Tuning a nanobody against a MerR-type helix-turn-helix protein

The target is an HTH merR-type domain-containing protein, and the sequence used here may be just one domain of it. The nanobody is modelled on a site made of helices and neighbouring loops.

Target sequence: MVRRGTGMTIKEVSEQLEITQDTLRYYEKVGMIPPVTRTERGIRDYQEEDLEWVKLATCMRNAGLPVKVMIDYLNLYQQGNSTIQARCKLLKEQREKLLEQRKQIEETLERLNYKIARYEVAVETGKLTWDKE

Starting nanobody: QVKLQQSGGGLVQPGGSLRLSCAASESISSSSVLGWYRQAPGNQRELVATINFNGKTNYADSVKGRFTISRDNAKNTVYLQMNNLEPGDTAVYYCNLRRLRAFGGPREYWGQGTQVTVSS

Structure prediction before any mutation:
């Protein structure tokens, strides 16, 4: 098998970043990332620039940000400096959503830690008790 | 690091046509946006046309219907076909490449400029 590219195949990216090949194809298909560089035979040949976009898309998806937001950002970015204010507004809105998610996770973790502490005592005593009864 | 070499241009009568070419010294990245700008003496450089990596084009109102931007990634070249030229189109035309990055700012490169003169 002869590859003419200098980058990574979709299989190599999938293995390295622990992202399925279907997800990588999806990112490109829906416009979450720019078109990926191809070899002369039409095979994806991920350059460092392509990998950076994949990493950003994955990070935002893992945080639960909507696919549409990512598409809108890329479309605005392509338009140049005239959209800097719109891009800033979009990013600020996403920051606020992430901060709310973090707060909710912190609250849940605090409740879980309390429950764990009670069970650690119960493991030693054989009996589960609560402080605020 | 990316060099943009322009060609075409020159003197033409009103109503005439010209085709500008701009060849990149390196392969045009799939994440690159290409464009043409122009600057008349005493004026600021203004956008004429852009073409996105998805093939979507955008034109200044003053040139819509008369100018066409296109790209040939196999030849690393962007073109501007200018039809029905008017004296107001007289300017130095610059090609532009913006390489978009997911992290950090875009890289921007400019051609050397090509004079277009519409005589009248």
């Amino acid at each position: 098998m002869v590859r003419r590219g200098t980058g990574m195949t979709i299989k190599e990216v999938s293995e390295q970043l622990e992202i399925t090949q279907d997800t990588l194809r999806y990112y490109e298909k829906v416009g979450m990332i720019p078109p990926v560089t191809r070899t002369e035979r039409g095979i994806r040949d991920y350059q460092e620039e392509d990998l950076e976009w994949v990493k950003l898309a994955t990070c935002m998806r893992n945080a639960g940000l909507p696919v549409k937001v990512m598409i809108d950002y890329l479309n605005l970015y392509q338009q140049g400096n005239s959209t800097i204010q719109a891009r800033c507004k979009l990013l600020k809105e996403q920051r606020e959503k992430l901060l709310e998610q973090r707060k909710q996770i912190e609250e849940t973790l605090e409740r879980l830690n309390y429950k764990i502490a009670r069970y650690e005592v119960a493991v030693e005593t054989g009996k589960l008790t609560w402080d605020k009864e | 690091q990316v060099k943009l070499q322009q060609s075409g241009g020159g003197l033409v009568q009103p109503g005439g046509s010209l085709r500008l070419s701009c060849a990149a010294s390196e392969s045009i990245s799939s994440s690159s946006v290409l464009g043409w700008y122009r600057q008349a003496p005493g004026n600021q450089r203004e956008l004429v046309a852009t073409i996105n990596f998805n093939g979507k084009t955008n034109y200044a109102d003053s040139v819509k219907g008369r100018f066409t931007i296109s790209r040939d990634n196999a030849k690393n070249t962007v073109y501007l076909q200018m039809n029905n030229l008017e004296p107001g189109d007289t300017a130095v035309y610059y090609c532009n490449l913006r390489r978009l990055r997911a992290f950090g700012g875009p890289r921007e490169y400019w051609g050397q400029g090509t004079q277009v003169t519409v005589s009248s």

Every structure and every effect on binding described here comes from computation, not experiment. Residues are numbered sequentially along each chain, not by an antibody scheme.

The target's site has three main parts: a loop from Pro34 to Thr37, a helical stretch where acidic Glu49, Asp50 and Glu52 lie beside hydrophobic Trp53 and Leu56, and a helix end bearing Asn75, Tyr77, Gln78 and Gln79. Of the binder's three recognition loops, CDR1 rests on the target loop, CDR2 reaches from there to Gln78, and CDR3 spans both helical parts. Each trial is compared with the reference, the best design so far, which at first is the starting nanobody.

Trial 1 makes Arg101→Gly and Ala102→Pro in CDR3. The backbone of Arg101 hydrogen-bonds to target Tyr77, while Ala102 nestles against target Glu52, Trp53 and Leu56. Were the binder to take on both mutations, the predicted result would be a large loss of binding. The variant cannot be placed reliably on the target, and the reference stands. Glycine loosens a backbone and proline constrains it, so either may distort the loop.

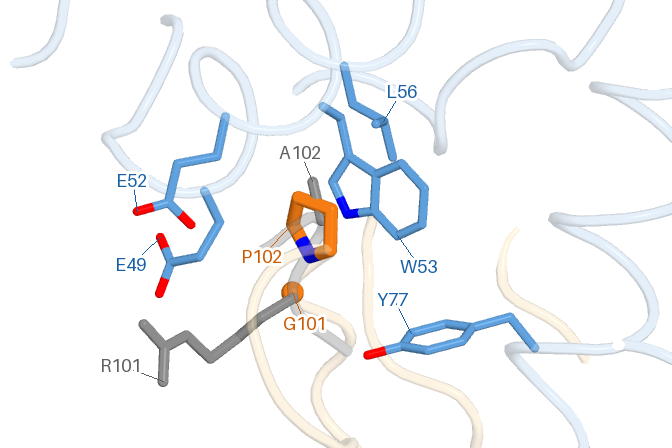
Arg101→Gly and Ala102→Pro near target Glu52, Trp53, Leu56 and Tyr77, with old side chains gray, new ones orange and target residues blue. Here and below, any dashes link polar atoms that lie close in one sampled model; the text follows the consensus of the predictions, so the two can differ.

Trial 2 pairs Leu100→Gly with Phe103→Leu. Leu100 lies against target Tyr77 and Gln78, and Phe103 against target Glu52 and Leu56. In this variant, predicted recognition of the target is far poorer, and it is set aside. No trustworthy bound structure emerges, but both mutations remove nonpolar surface that probably holds CDR3 on the helices.

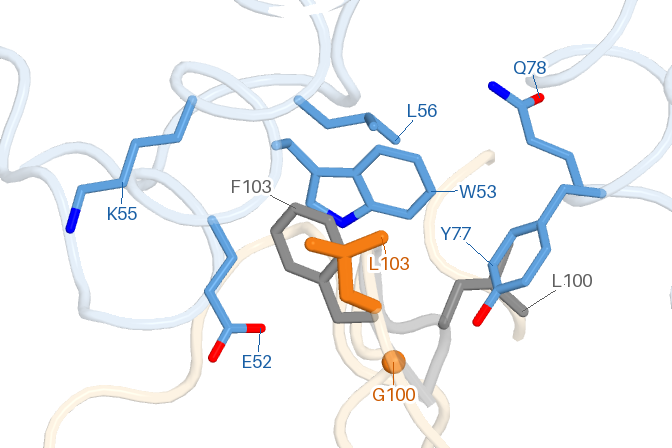
Leu100→Gly and Phe103→Leu beside target Glu52, Leu56, Tyr77 and Gln78.

Trial 3 applies Ala102→Phe and Phe103→Tyr to the residues covering target Glu52 and Leu56. For this variant, the computed strength of binding shrinks sharply, so neither mutation is kept. Its placement is uncertain. A ring may not fit where alanine's methyl group sat, though tyrosine's added hydroxyl could also contribute.

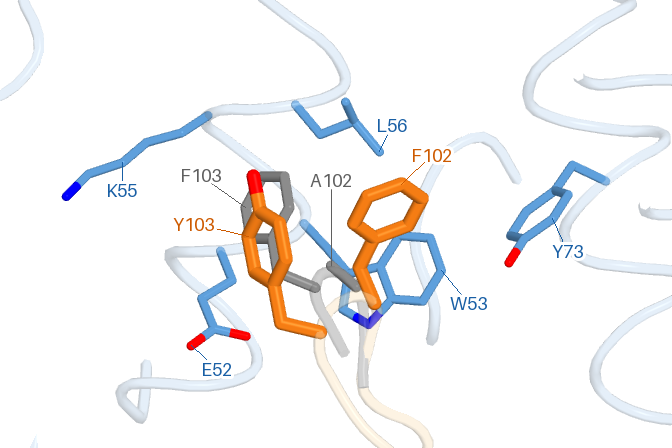
Ala102→Phe and Phe103→Tyr with target Glu52, Trp53 and Leu56.

Trial 4 introduces Ser30→Pro in CDR1 and Asn54→Glu in CDR2. Ser30 touches target Pro35 and hydrogen-bonds to its backbone, while Asn54 only grazes target Gln78. Were the binder to adopt this pair, the expected result would be an improvement in binding, and the variant becomes the reference. Pro30 gives up the hydrogen bond but rests on both Pro35 and Thr37 of the target, and Glu54 makes no lasting contact. Proline's compact ring may suit the target loop and steady CDR1, although neither mutation is tested alone.

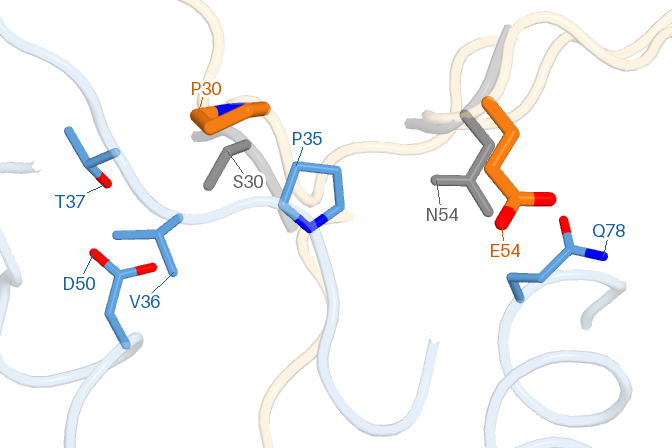
Ser30→Pro and Asn54→Glu with target Pro35, Thr37 and Gln78.

Trial 5 combines Val33→Ile, Leu100→Tyr, Ala102→Ser and Gly104→Thr. Val33 and Leu100 contact target Gln78, Leu100 and, faintly, Gly104 touch target Tyr77, and Ala102 sits on the patch around target Trp53. In this variant, modelled recognition is much weaker, and the reference holds. Without a dependable structure the cause is open. Every side chain grows, so crowding is plausible, and serine brings a polar group to a partly hydrophobic surface.

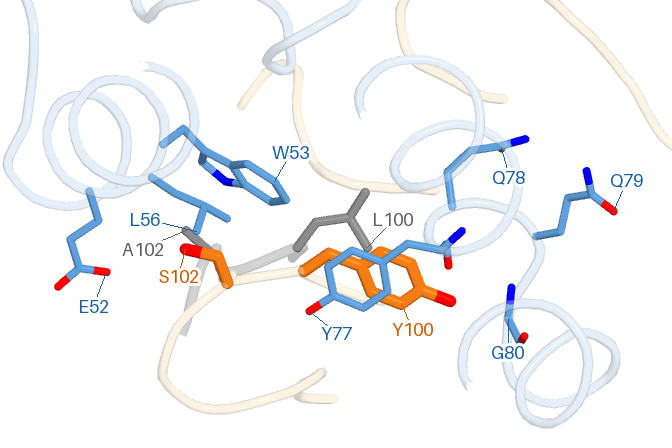
Leu100→Tyr and Ala102→Ser, laid onto the reference's pose, near target Trp53, Leu56, Tyr77 and Gln78.

Trial 6 makes Asn52→Thr in CDR2 and Gly105→Pro in CDR3. Asn52 touches and hydrogen-bonds to target Gln78, and Gly105 brushes target Tyr77. For this variant, the predicted strength of binding grows, and both mutations are carried forward. Thr52 stays against Gln78 without the hydrogen bond, and Pro105 remains marginal. Elsewhere, binder Ser29 bonds to target Glu49, Pro30 reaches target Val36 and Glu54 settles on target Pro35, while binder Phe53 leaves target Leu74 and Gln78. The gain may reflect a small shift toward the target loop, a stiffer CDR3, or both.

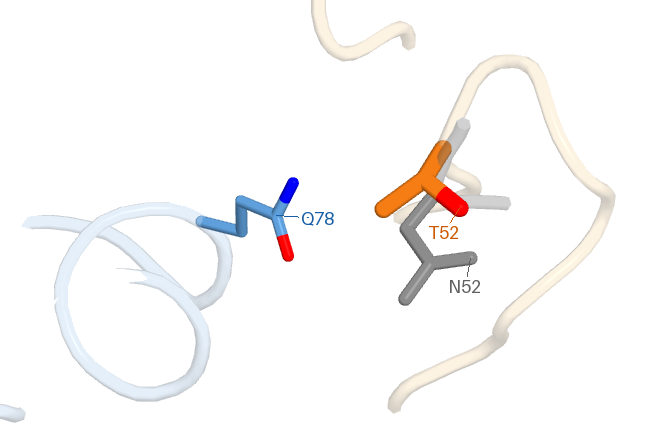
Asn52→Thr next to target Gln78.

Trial 7 tests Ala102→Leu and Phe103→Trp, where the present residues together cover target Glu52, Trp53 and Leu56. With these mutations, the binder would be expected to suffer a large loss of binding, so they are dropped. No convincing complex is found. Both replacements are hydrophobic, which suggests that the difficulty lies in their size or shape.

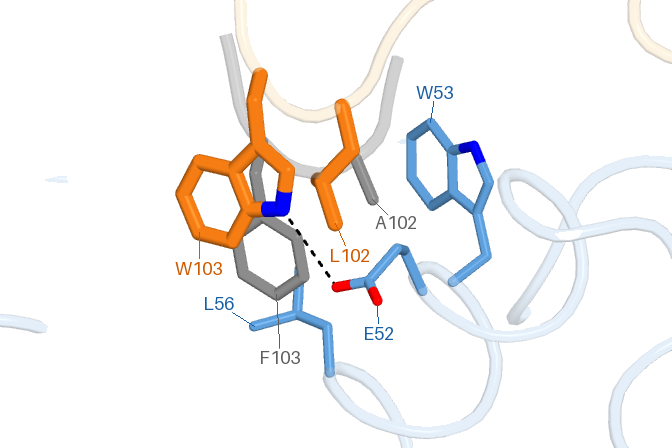
Ala102→Leu and Phe103→Trp facing target Glu52, Trp53 and Leu56.

Trial 8 brings Glu54→Leu and Lys56→Asn to CDR2. Glu54 leans on target Pro35, and Lys56 hydrogen-bonds to target Asn75 and Gln78. In this variant, computed recognition is poorer, and the reference is unchanged. Leu54 still meets Pro35, but Asn56 loses steady contact, probably because it is too short. The bond from binder Ser29 to target Glu49 also goes, as does the contact of Pro30 with target Val36, so the cost need not arise at position 56.

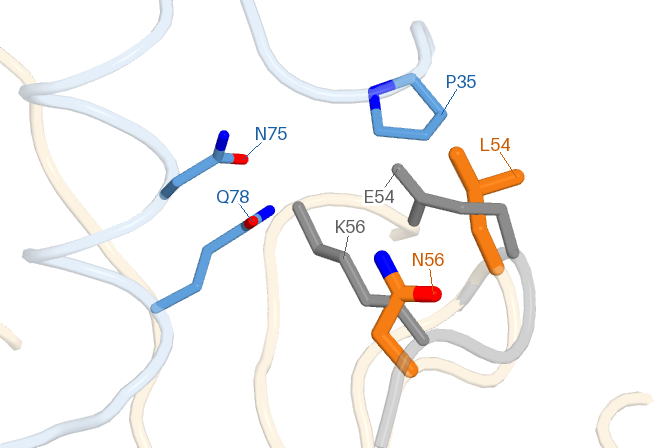
Glu54→Leu and Lys56→Asn with target Pro35, Asn75 and Gln78.

Trial 9 places Pro30→Trp and Val33→Gln in CDR1. Pro30 lies along target Pro35, Val36 and Thr37, and Val33 touches target Gln78. For this variant, the modelled strength of binding falls steeply, and it is discarded. Trp30 retains only Thr37, and Gln33 hardly reaches Gln78. New hydrogen bonds form to target Thr37 and Arg38, but binder Ser29, Ser31 and Thr52 lose their former partners. The bulky indole may push CDR1 out of place, at a cost the new bonds do not repay.

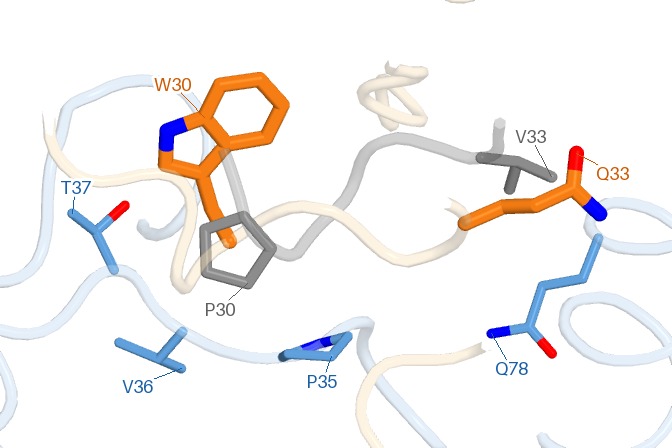
Pro30→Trp and Val33→Gln with target Pro35, Val36, Thr37 and Gln78.

Trial 10 joins Thr52→Tyr with Arg98→Lys. Thr52 contacts target Gln78, and Arg98 in CDR3 hydrogen-bonds to the backbone of target Tyr77. Were the binder to take these on, the predicted result would be a loss of binding, so the reference stays. Tyr52 covers target Gln78 and Gln79, and binder Phe53 gains contacts, but Lys98 finds no stable partner and binder Lys56 loses its hydrogen bonds. Lysine keeps arginine's charge, yet may lack the reach and bonding geometry of its guanidinium group.

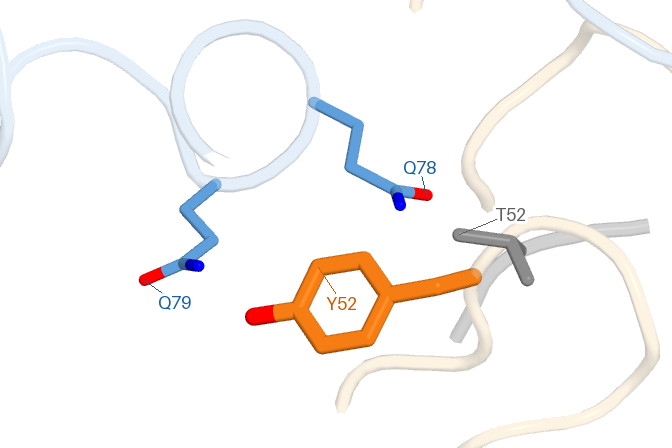
Thr52→Tyr beside target Gln78 and Gln79.

Trial 11 makes Ser31→Arg, Arg99→Asp, Leu100→Met and Arg107→Tyr. Ser31 touches target Pro34, Arg99 now only skims target Glu49, Leu100 rests on target Tyr77 and Gln78, and Arg107 has no regular partner. In this variant, predicted recognition is better, and all four mutations enter the reference.

Arg31 keeps the Pro34 contact, hydrogen-bonds to target Thr37 and forms salt bridges with target Glu49 and Asp50, while binder Ser29 releases Glu49. Met100 preserves leucine's packing and adds a backbone hydrogen bond to target Trp53, and the backbone of binder Gly104 bonds to Tyr77. Asp99 and Tyr107 have little or no contact. A long, positive side chain reaching the acidic pair is an appealing explanation, but its share cannot be separated from the others.

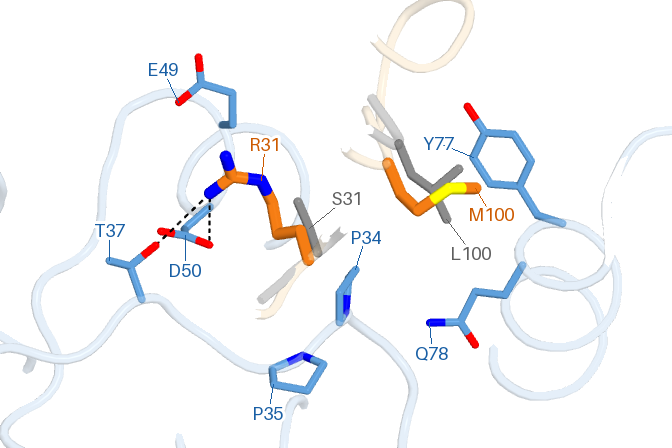
Ser31→Arg and Leu100→Met with target Pro34, Thr37, Glu49, Asp50, Tyr77 and Gln78.

Trial 12 couples Pro30→Ala with Lys56→Asn. Pro30 spans target Pro35 to Thr37, and Lys56 bonds to target Asn75 and Gln78. For this variant, the computed strength of binding persists at about the same level, and the reference is retained. Ala30 touches Pro35 and Thr37 and bonds to the latter through its backbone, binder Arg31 rearranges its bonds, and Asn56 again loses contact. Either the lysine's bonds matter little or the changes elsewhere compensate.

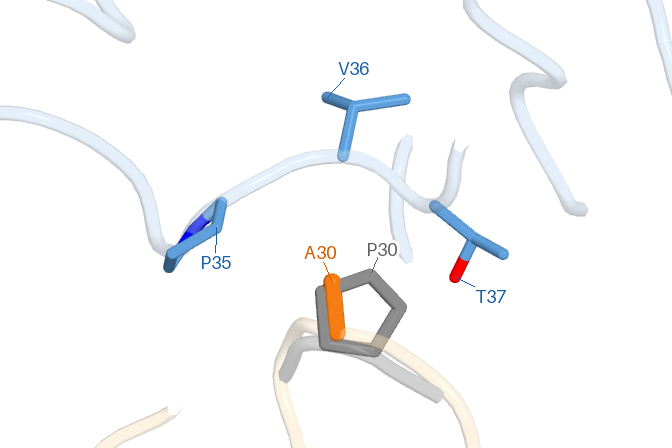
Pro30→Ala against target Pro35, Val36 and Thr37.

Trial 13 comprises Thr50→Ser, Arg98→Gln, Pro106→Arg and Tyr107→His. Arg98 bonds to the backbone of target Tyr77 and Gln78, Pro106 sits against Tyr77, and Thr50 and Tyr107 make only glancing contacts. Were the binder to acquire all four, the expected result would be a severe loss of binding, and none is kept. Ser50, Gln98 and His107 have no lasting contact. Arg106 hydrogen-bonds to Tyr77 but lies near target Arg87, while binder Asp99 comes close to target Glu49. Repulsion between like charges probably adds to the loss of the Arg98 bonds.

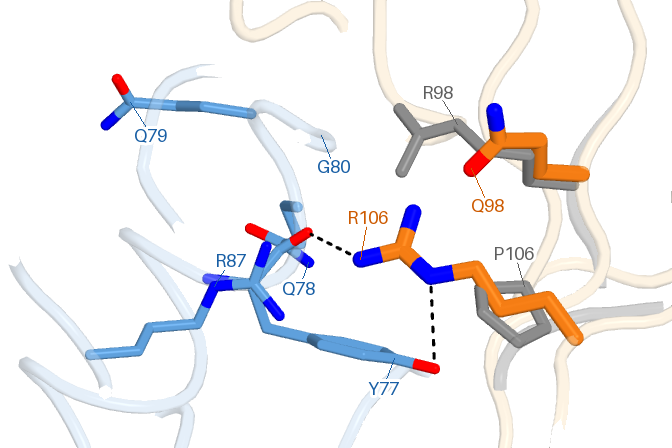
Pro106→Arg and Arg98→Gln near target Tyr77, Gln78 and Arg87.

Trial 14 makes Pro30→Ile and Arg98→Gln, changing the residue on target Pro35 to Thr37 and the one bonded to the backbone of target Tyr77 and Gln78. In this variant, modelled recognition is poorer, leaving the reference in place. Ile30 keeps proline's partners, whereas Gln98 bonds to target Asn81 instead. Binder framework residues Tyr37 and Leu47 gain contacts, but Arg31 loses its salt bridge to target Glu49 and Met100 its bond to target Trp53. This suggests that the binder tilts, perhaps for want of Arg98.

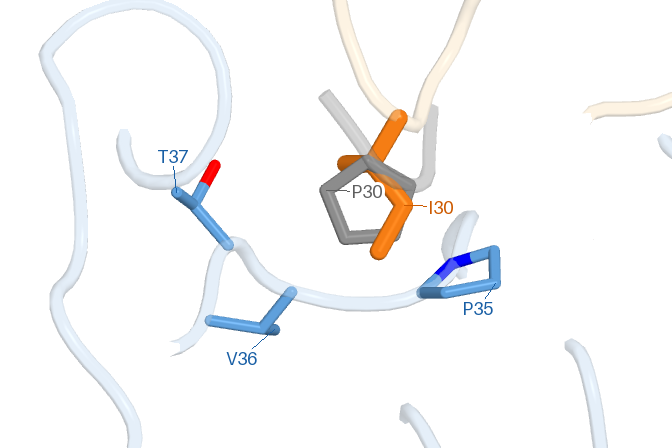
Pro30→Ile alongside target Pro35, Val36 and Thr37.

Trial 15 introduces Arg101→Val and Ala102→Gln. Arg101 bonds through its backbone to target Tyr77, and Ala102 meets target Glu52, Trp53 and Leu56. For this variant, the predicted strength of binding shrinks greatly, and it is not adopted. Both new residues keep those contacts, but binder Phe103 leaves Leu56 and Arg98 loses its bond to Tyr77. The longer glutamine may wedge the neighbouring parts of CDR3 away.

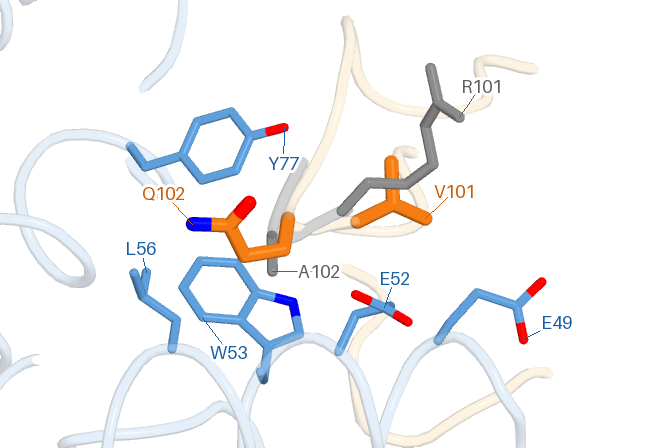
Arg101→Val and Ala102→Gln with target Glu49, Glu52, Trp53, Leu56 and Tyr77.

Trial 16 pairs Asn58→Leu with Ala102→Lys. Asn58 in CDR2 touches target Gln79, and Ala102 occupies the patch beside target Glu52. Were the binder to carry both, the computed result would be a large loss of binding, so the reference remains. The bound arrangement is unresolved. Lysine could in principle pair with Glu52, but a lack of room may outweigh that attraction.

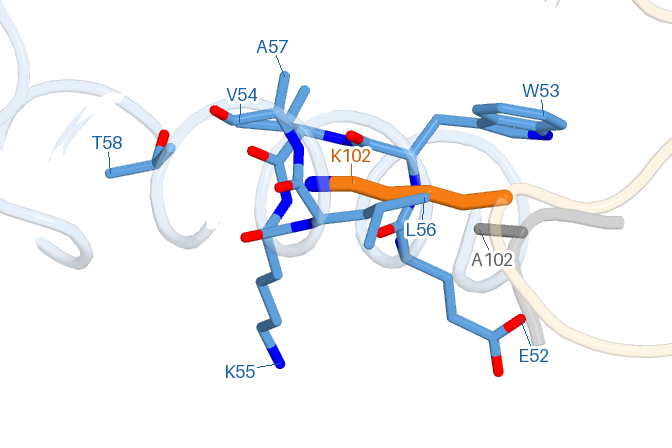
Ala102→Lys, laid onto the reference's pose, near target Glu52, Trp53 and Leu56.

The best design is the one from trial 11, which is predicted to bind far better than the starting nanobody and has a confidently modelled interface. It carries Ser30→Pro, Ser31→Arg, Asn52→Thr, Asn54→Glu, Arg99→Asp, Leu100→Met, Gly105→Pro and Arg107→Tyr.

Final sequence: QVKLQQSGGGLVQPGGSLRLSCAASESISPRSVLGWYRQAPGNQRELVATITFEGKTNYADSVKGRFTISRDNAKNTVYLQMNNLEPGDTAVYYCNLRDMRAFGPPYEYWGQGTQVTVSS

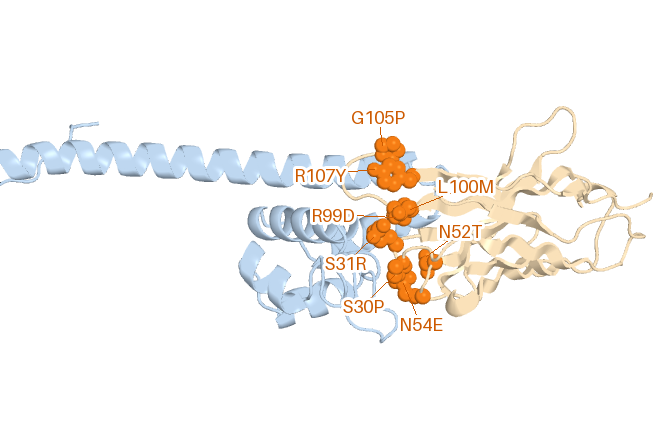
The final complex, with the target pale blue, the binder pale orange and side chains that differ from the start as orange spheres.

In CDR1, the predictions favor a compact residue at binder position 30, proline or perhaps alanine, against the target loop, and arginine at 31 to reach target Glu49 and Asp50. Around target Gln78 they favor the modest side chains of Val33 and Thr52, with weaker evidence for the hydrogen bonds of Lys56.

In CDR3, they favor arginine at 98 to hold the target backbone at Tyr77 and Gln78, methionine or leucine at 100 to lie on those residues, and a loop shape that presents Pro106 and the backbone of 101 and 104 to Tyr77. The target patch of Glu52, Trp53 and Leu56 appears best served by tiny Ala102 beside aromatic Phe103. Every variant replacing that alanine is predicted to bind far worse, although each also carries other mutations. The changes to avoid are added bulk or polarity at 102, a large ring at 30, loss of Arg98, and positive charge near target Arg87.